Student: The target is a DUF86 domain-containing protein from Reyranella sp.: MRRSRSIDLLQDILDFIDRIEAWSPNAAVRDSDVDEKTLYAVLHALQHIGEAISRLPKDVTDLAPEIPWARIRAMRNLIAHDYAGVDATIVWKTVRERLPELRISVMSMIDRLGQD

The starting binder is a nanobody: QVQLVESGGGLVQPGGSLRLSCAASGSDVEDLVTGWYRQAPGEQRESVASMAPLGITIYADSVKGRFTISRDNAKNTVALQMNSLKPEDTAVYYCHALLDDGVGKTDYWGQGTQVTVSS

A model of the two together, with the target as the first chain:
Amino acid sequence: MRRSRSIDLLQDILDFIDRIEAWSPNAAVRDSDVDEKTLYAVLHALQHIGEAISRLPKDVTDLAPEIPWARIRAMRNLIAHDYAGVDATIVWKTVRERLPELRISVMSMIDRLGQD
Amino acid sequence: QVQLVESGGGLVQPGGSLRLSCAASGSDVEDLVTGWYRQAPGEQRESVASMAPLGITIYADSVKGRFTISRDNAKNTVALQMNSLKPEDTAVYYCHALLDDGVGKTDYWGQGTQVTVSS
């Protein structure tokens, strides 16, 4: 059951990445133009991504050692404590620079787990 | 084992500045949640500022705009620049780190450094 649950968690991560990109298609070019409601929706989605990652077993995260899993766990732990204190500029930098790489790695992990 | 050693506390007049530093060993500060807490006599320890990787920061409302947390990955240190100090900032300041290795979470604390803001 762990492989099936891991695929579900990885699919959840992809679904939330898709939502973030749909909600903030201009994040790369207009950080200051994104309203507060969109920021909180993105923070909520990032928290869900981090929660799904925290539930992945080590043998699954070992499939993608290029992902800085420890740093993602640390970021999730801070965001979970205080959404209101998080600097929006850094959130948008994370969205622009990290989510595309995470998507590619997660898709590869799903493909590998789908093979017997 | 993460070990944390604070420095930079002292006595300062209202409106003055201090810079606290925390040297970490046993883990890279860029992989941790790091931060500063403070405790005044008779009060609960409270979070002042926290930092996660990529420079994600959170500040207590009472210090926003006056205090700045920073990290030097090469020296493996975390610092707190405290400007426009007020008597209510008087407290023992503790360096804190949270390590989440995927199996468990462990909090690490320094021994504290006294900051006193008084005429």

Where do they meet?

Tutor: Mainly along a target helix carrying charged R71 and R73, polar N77, and nonpolar A74, M75 and L78, with a strand at V86 to T89 nearby. Numbering is sequential along each chain, not by an antibody scheme. All structures and effects on binding here are a prediction model's plausible guesses, not measurements.

Student: What comes of D28S, P53F and I58V together?

Tutor: In the binder, CDR1's D28 has no stable contact, while CDR2's P53 rests on target R71, A74 and M75, and I58 on L78, D82, G85 and V86. The variant is far superior by the score and becomes the working design. F53 meets target R71 and R98, V58 meets L78, D82 and A88, and binder T57 gains a backbone hydrogen bond with target T89. CDR2 seems better seated, though no single mutation can take the credit.

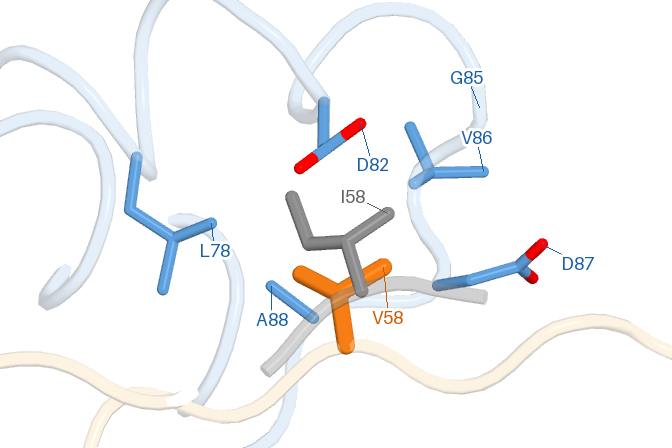
I58V beside target L78, D82 and G85 to A88, with the old side chain gray, the new one orange and target residues blue. Each close-up shows one of several predicted models, with close polar atoms joined by dashes; the text counts only contacts that most of the models share.

Student: What about D100S in CDR3?

Tutor: D100 forms a salt bridge with target R73 and hydrogen bonds with R73 and N77. Serine scores as far inferior, and the binder has no reliable placement. A short, neutral side chain probably cannot hold that network together.

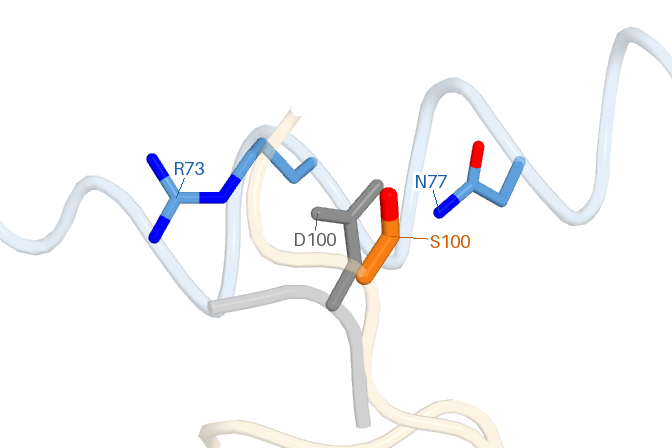
D100S overlaid on the earlier pose, with target R73 and N77.

Student: And S50K in CDR2?

Tutor: S50 lies against target L78. This variant is far inferior. Lysine adds a hydrogen bond to target H81 and a salt bridge to D82, but binder F53 loses target R98, and L54 loses M75 and V95. The polar gains apparently do not repay the lost packing.

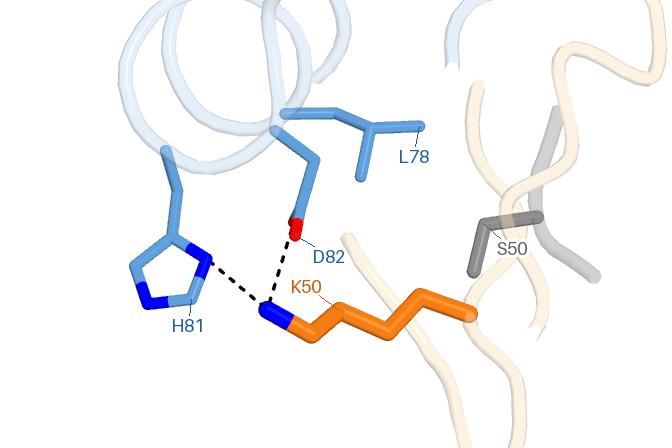
S50K with target L78, H81 and D82.

Student: How does D31Y fare?

Tutor: D31, in CDR1, touches target A70 and pairs with the positive R71. Tyrosine is far inferior by the score, leaving the pose uncertain. It removes the charge and adds bulk, and either could be responsible.

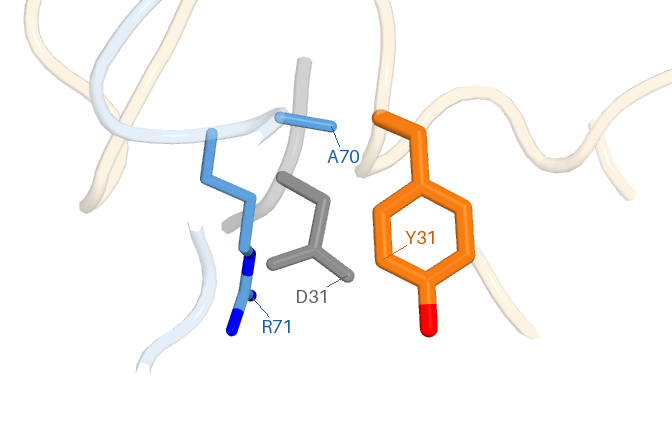
D31Y with target A70 and R71.

Student: What about D31E with D101Y?

Tutor: D31 has that salt bridge, while CDR3's D101 only grazes target R73. The pair is far inferior, with no dependable pose. Glutamate keeps the charge, so length may matter at 31, but the tyrosine could equally be at fault.

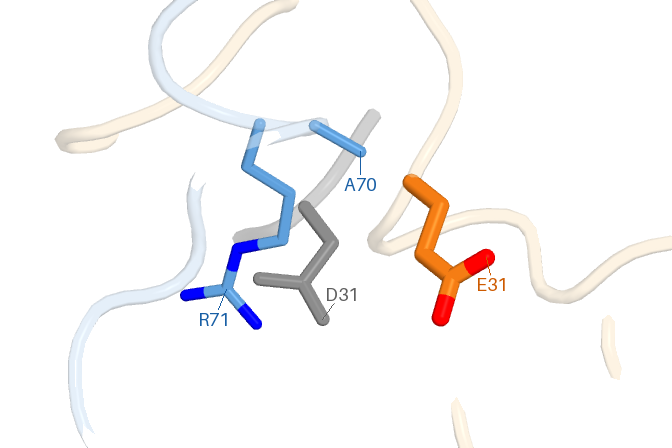
D31E with target A70 and R71.

Student: What does Y59R do?

Tutor: Y59, in CDR2, hardly reaches target D87. Arginine is superior by the score and joins the working design. It lies against D87, making both a salt bridge and a backbone hydrogen bond, and binder D61 now touches target V86. Opposite charges plausibly draw this segment onto the target strand.

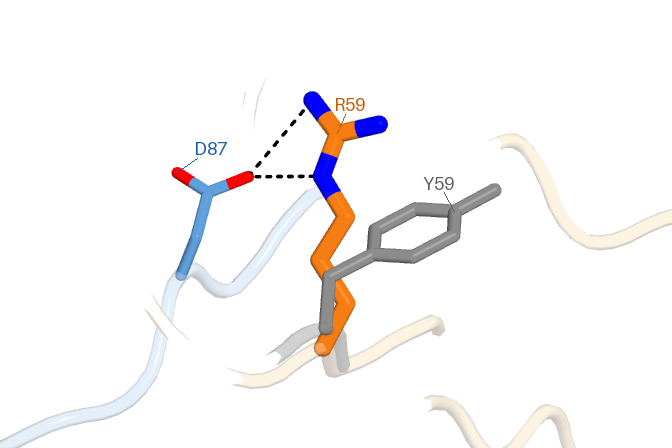
Y59R with target D87.

Student: And E30D with L32F, both in CDR1?

Tutor: E30 forms salt bridges with target R71 and R98, and L32 brushes A74. The variant comes out inferior. Those contacts persist, but binder D100 loses its salt bridge and backbone hydrogen bond to target R73. One or both mutations may disturb CDR3 indirectly.

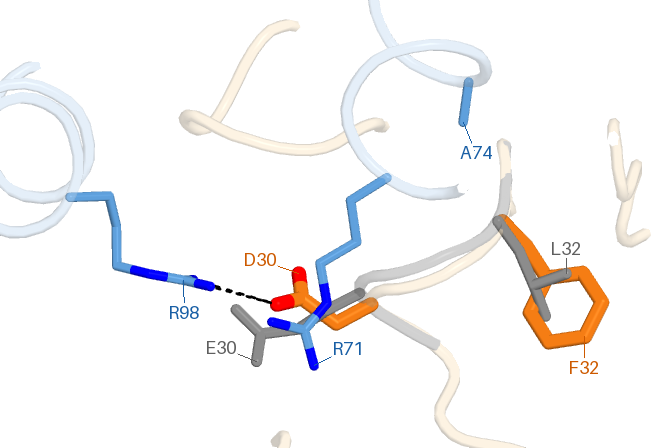
E30D and L32F with target R71, A74 and R98.

Student: Suppose D31L, L54F and R59Y are combined?

Tutor: D31 pairs with target R71 and R59 with target D87, while CDR2's L54 nestles against M75, V95, R98 and L99. The result is far inferior and cannot be placed with confidence. Two salt-bridging charges disappear as a larger ring arrives, so the causes cannot be separated.

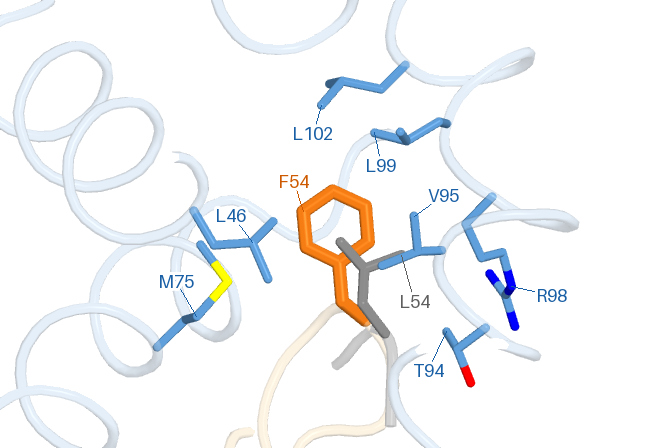
L54F with target L46, M75, V95, R98 and their neighbors.

Student: What about R59Y with K105T?

Tutor: R59 holds target D87, and CDR3's K105 hydrogen-bonds to target N77. By the score this is far inferior, again without a settled pose. Removing polar links from two loops may be too costly, though each one's share is unclear.

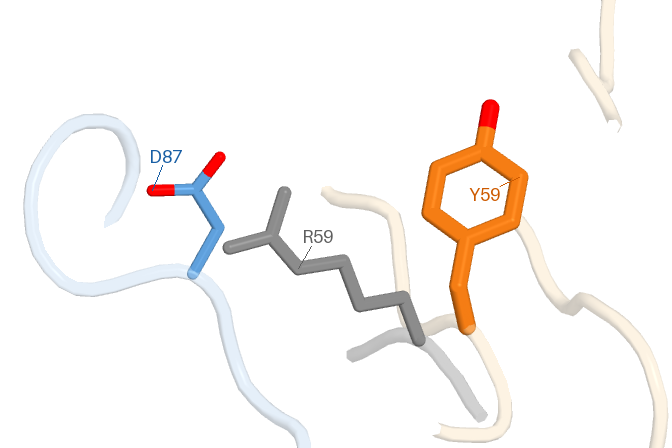
R59Y with target D87.

Student: And K105S alone?

Tutor: It replaces the same lysine that reaches target N77, and it is far inferior. Serine makes no lasting contact, probably being too short. Other contacts rearrange: binder F53 gains target P68, for example, while E30 loses its salt bridge to target R98.

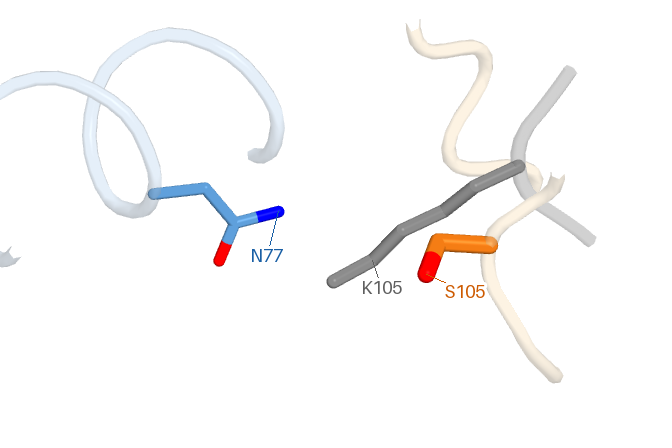
K105S with target N77.

Student: What happens with G55Y?

Tutor: G55, in CDR2, shares a backbone hydrogen bond with target V91. Tyrosine proves far inferior. Its ring finds target M75, I79 and V86, but the binder shifts and its L54 loses M75 and V95. Glycine's small size or backbone freedom probably lets this loop sit properly.

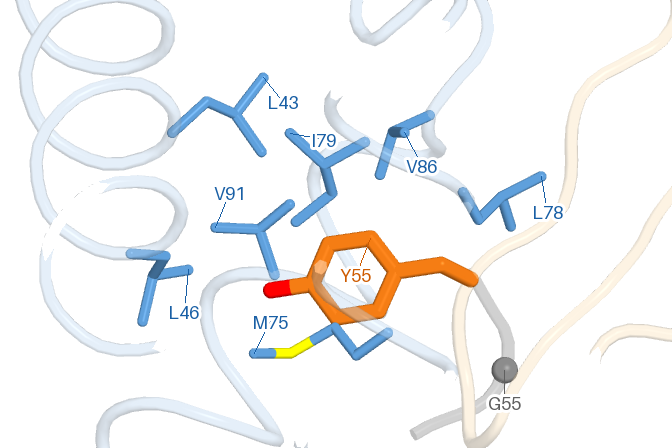
G55Y with the old binder overlaid on the new pose, near target M75, I79, V86 and V91.

Student: How about F53Y with D101R?

Tutor: F53 leans on target R71 and R98, and D101 skims R73. This variant is superior by the score, and both mutations enter the working design. Y53 contacts target P68, R71, I72 and M75, and binder L54 adds target L46 and T94, although the E30 bridge to R98 and the G55 bond to V91 are among the losses. R101 still only skims R73. Repacking around Y53 is a plausible explanation, but neither mutation is tested alone.

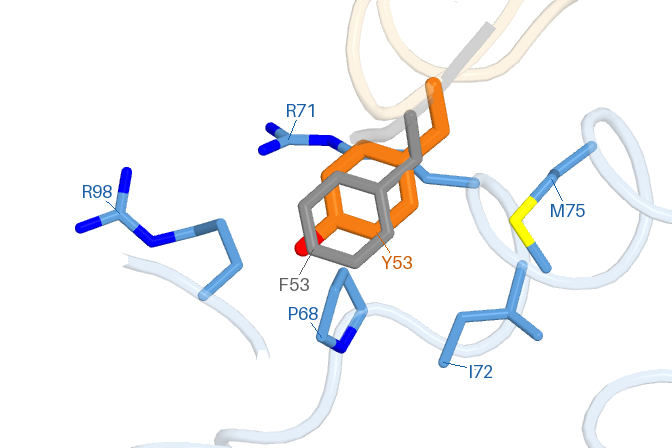
F53Y with target P68, R71, I72, M75 and R98.

Student: What of L32G with K105R?

Tutor: L32 has marginal contact with target A74, and K105 bonds to N77. The score marks the pair far inferior, and no trustworthy pose emerges. Arginine may fit poorly despite keeping the charge, or glycine may loosen CDR1.

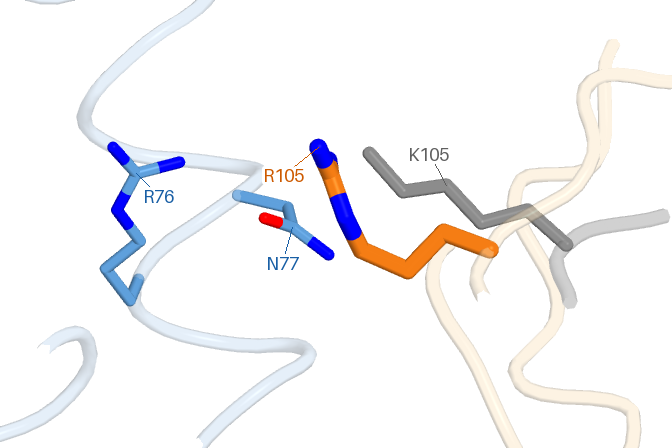
K105R with target R76 and N77.

Student: And D100E?

Tutor: D100 still links target R73 and N77. Glutamate is far inferior, with the pose unresolved. Since serine also fares badly, the position seems to need both aspartate's charge and its exact reach.

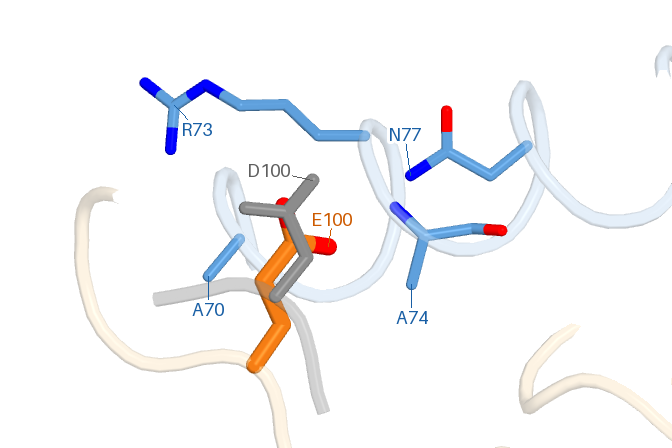
D100E with target A70, R73, A74 and N77.

Student: What does G102L do?

Tutor: G102, in CDR3, scarcely touches target R73. Leucine is far inferior by the score and yields no reliable pose. The contacts do not explain this; perhaps the loop needs glycine's flexibility.

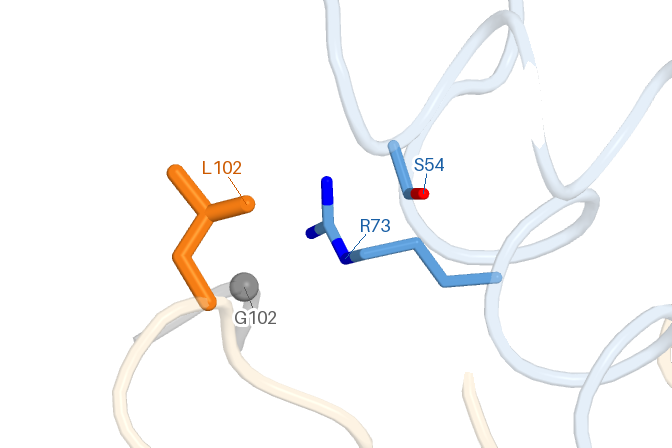
G102L overlaid on the earlier pose, with target S54 and R73.

Student: How do A52L and R59P fare together?

Tutor: In CDR2, A52 sits against target L78, and R59 holds D87 through backbone and side chain. The combination is far inferior, its placement uncertain. Leucine may crowd the helix, while proline has neither a charge nor a backbone NH to offer. Either could suffice.

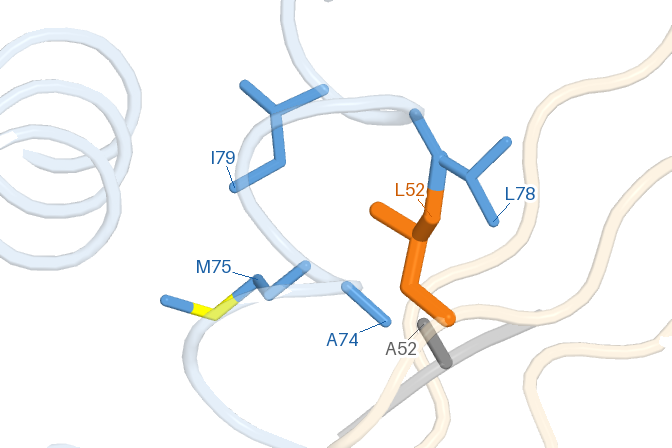
A52L with target A74, M75, L78 and I79.

Student: And V33Y?

Tutor: V33, in CDR1, covers target A74 and L78. The variant scores as far inferior, with no convincing pose. There is probably too little room against the helix for an aromatic ring.

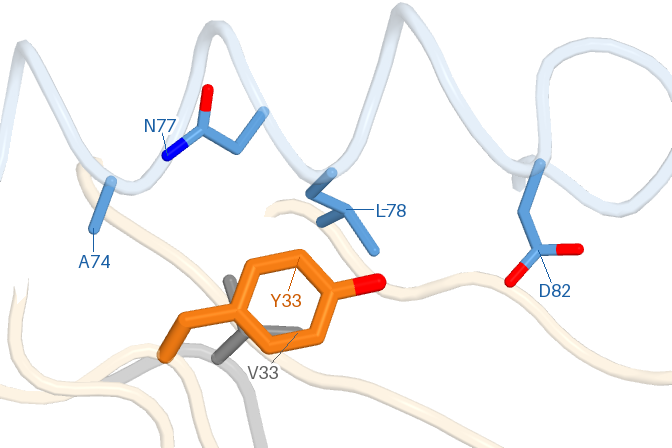
V33Y with target A74, N77, L78 and D82.

Student: What about R59Y by itself?

Tutor: R59 has its salt bridge and backbone bond to target D87. Restoring tyrosine is far inferior. It loses both and merely grazes target D82 and G85, while binder K105 ends up near the like-charged target R76. This supports the idea that pairing with D87 matters in its own right.

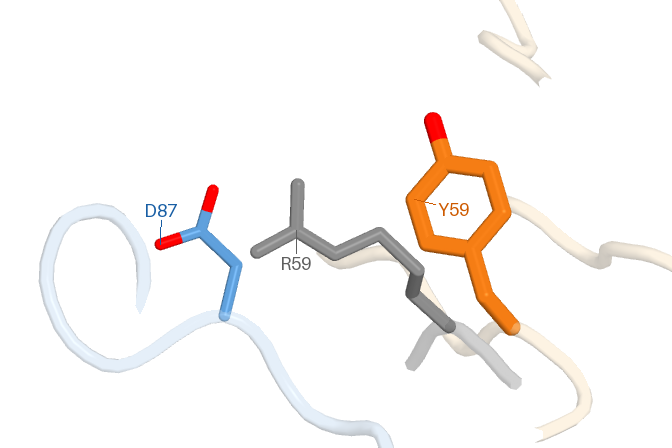
R59Y with target D87.

Student: And V58I together with R59Y?

Tutor: V58 rests on target L78, V86 and A88, beside R59's link to D87. This too is far inferior by the score. I58 touches target L78, D82 and V86, and Y59 has no stable partner. Isoleucine apparently cannot make up for losing the arginine.

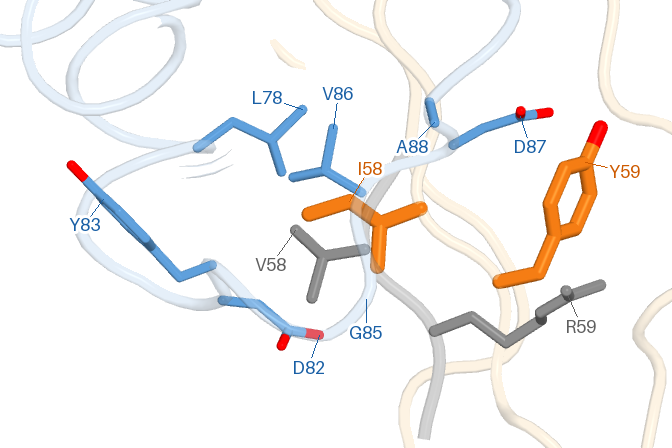
V58I and R59Y with target L78, D82, V86, D87 and A88.

Student: Which design is best overall?

Tutor: The working design carrying D28S, P53Y, I58V, Y59R and D101R, which is far superior to the start by the score and has a confidently predicted interface: QVQLVESGGGLVQPGGSLRLSCAASGSSVEDLVTGWYRQAPGEQRESVASMAYLGITVRADSVKGRFTISRDNAKNTVALQMNSLKPEDTAVYYCHALLDRGVGKTDYWGQGTQVTVSS

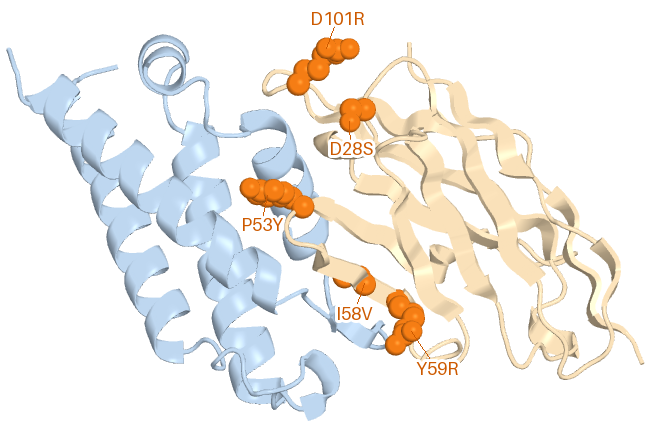
The whole final complex, with the target pale blue, the binder pale orange and side chains that differ from the start as orange spheres.

Student: So what does this target want from a binder?

Tutor: The predictions favor a nonpolar center flanked by matched charges. In the center, compact binder V33 and A52 lie against target L78, Y53, L54 and I56 gather around target M75, and V58 reaches L78, V86 and A88.

Along the helix, they favor acidic E30 and D31 facing target R71, aspartate at 100 for target R73 and N77, and lysine at 105 for N77. Along the strand, they favor backbone hydrogen bonds from binder T57 and R59, with arginine's positive charge opposite target D87.

They disfavor bulky side chains at binder positions 33, 55 and 102, lysine at 50, and tyrosine at 31 or 59. Even a conservative change such as D100E can cost predicted binding, and new contacts seem to be a poor trade when they unseat the packing around L54.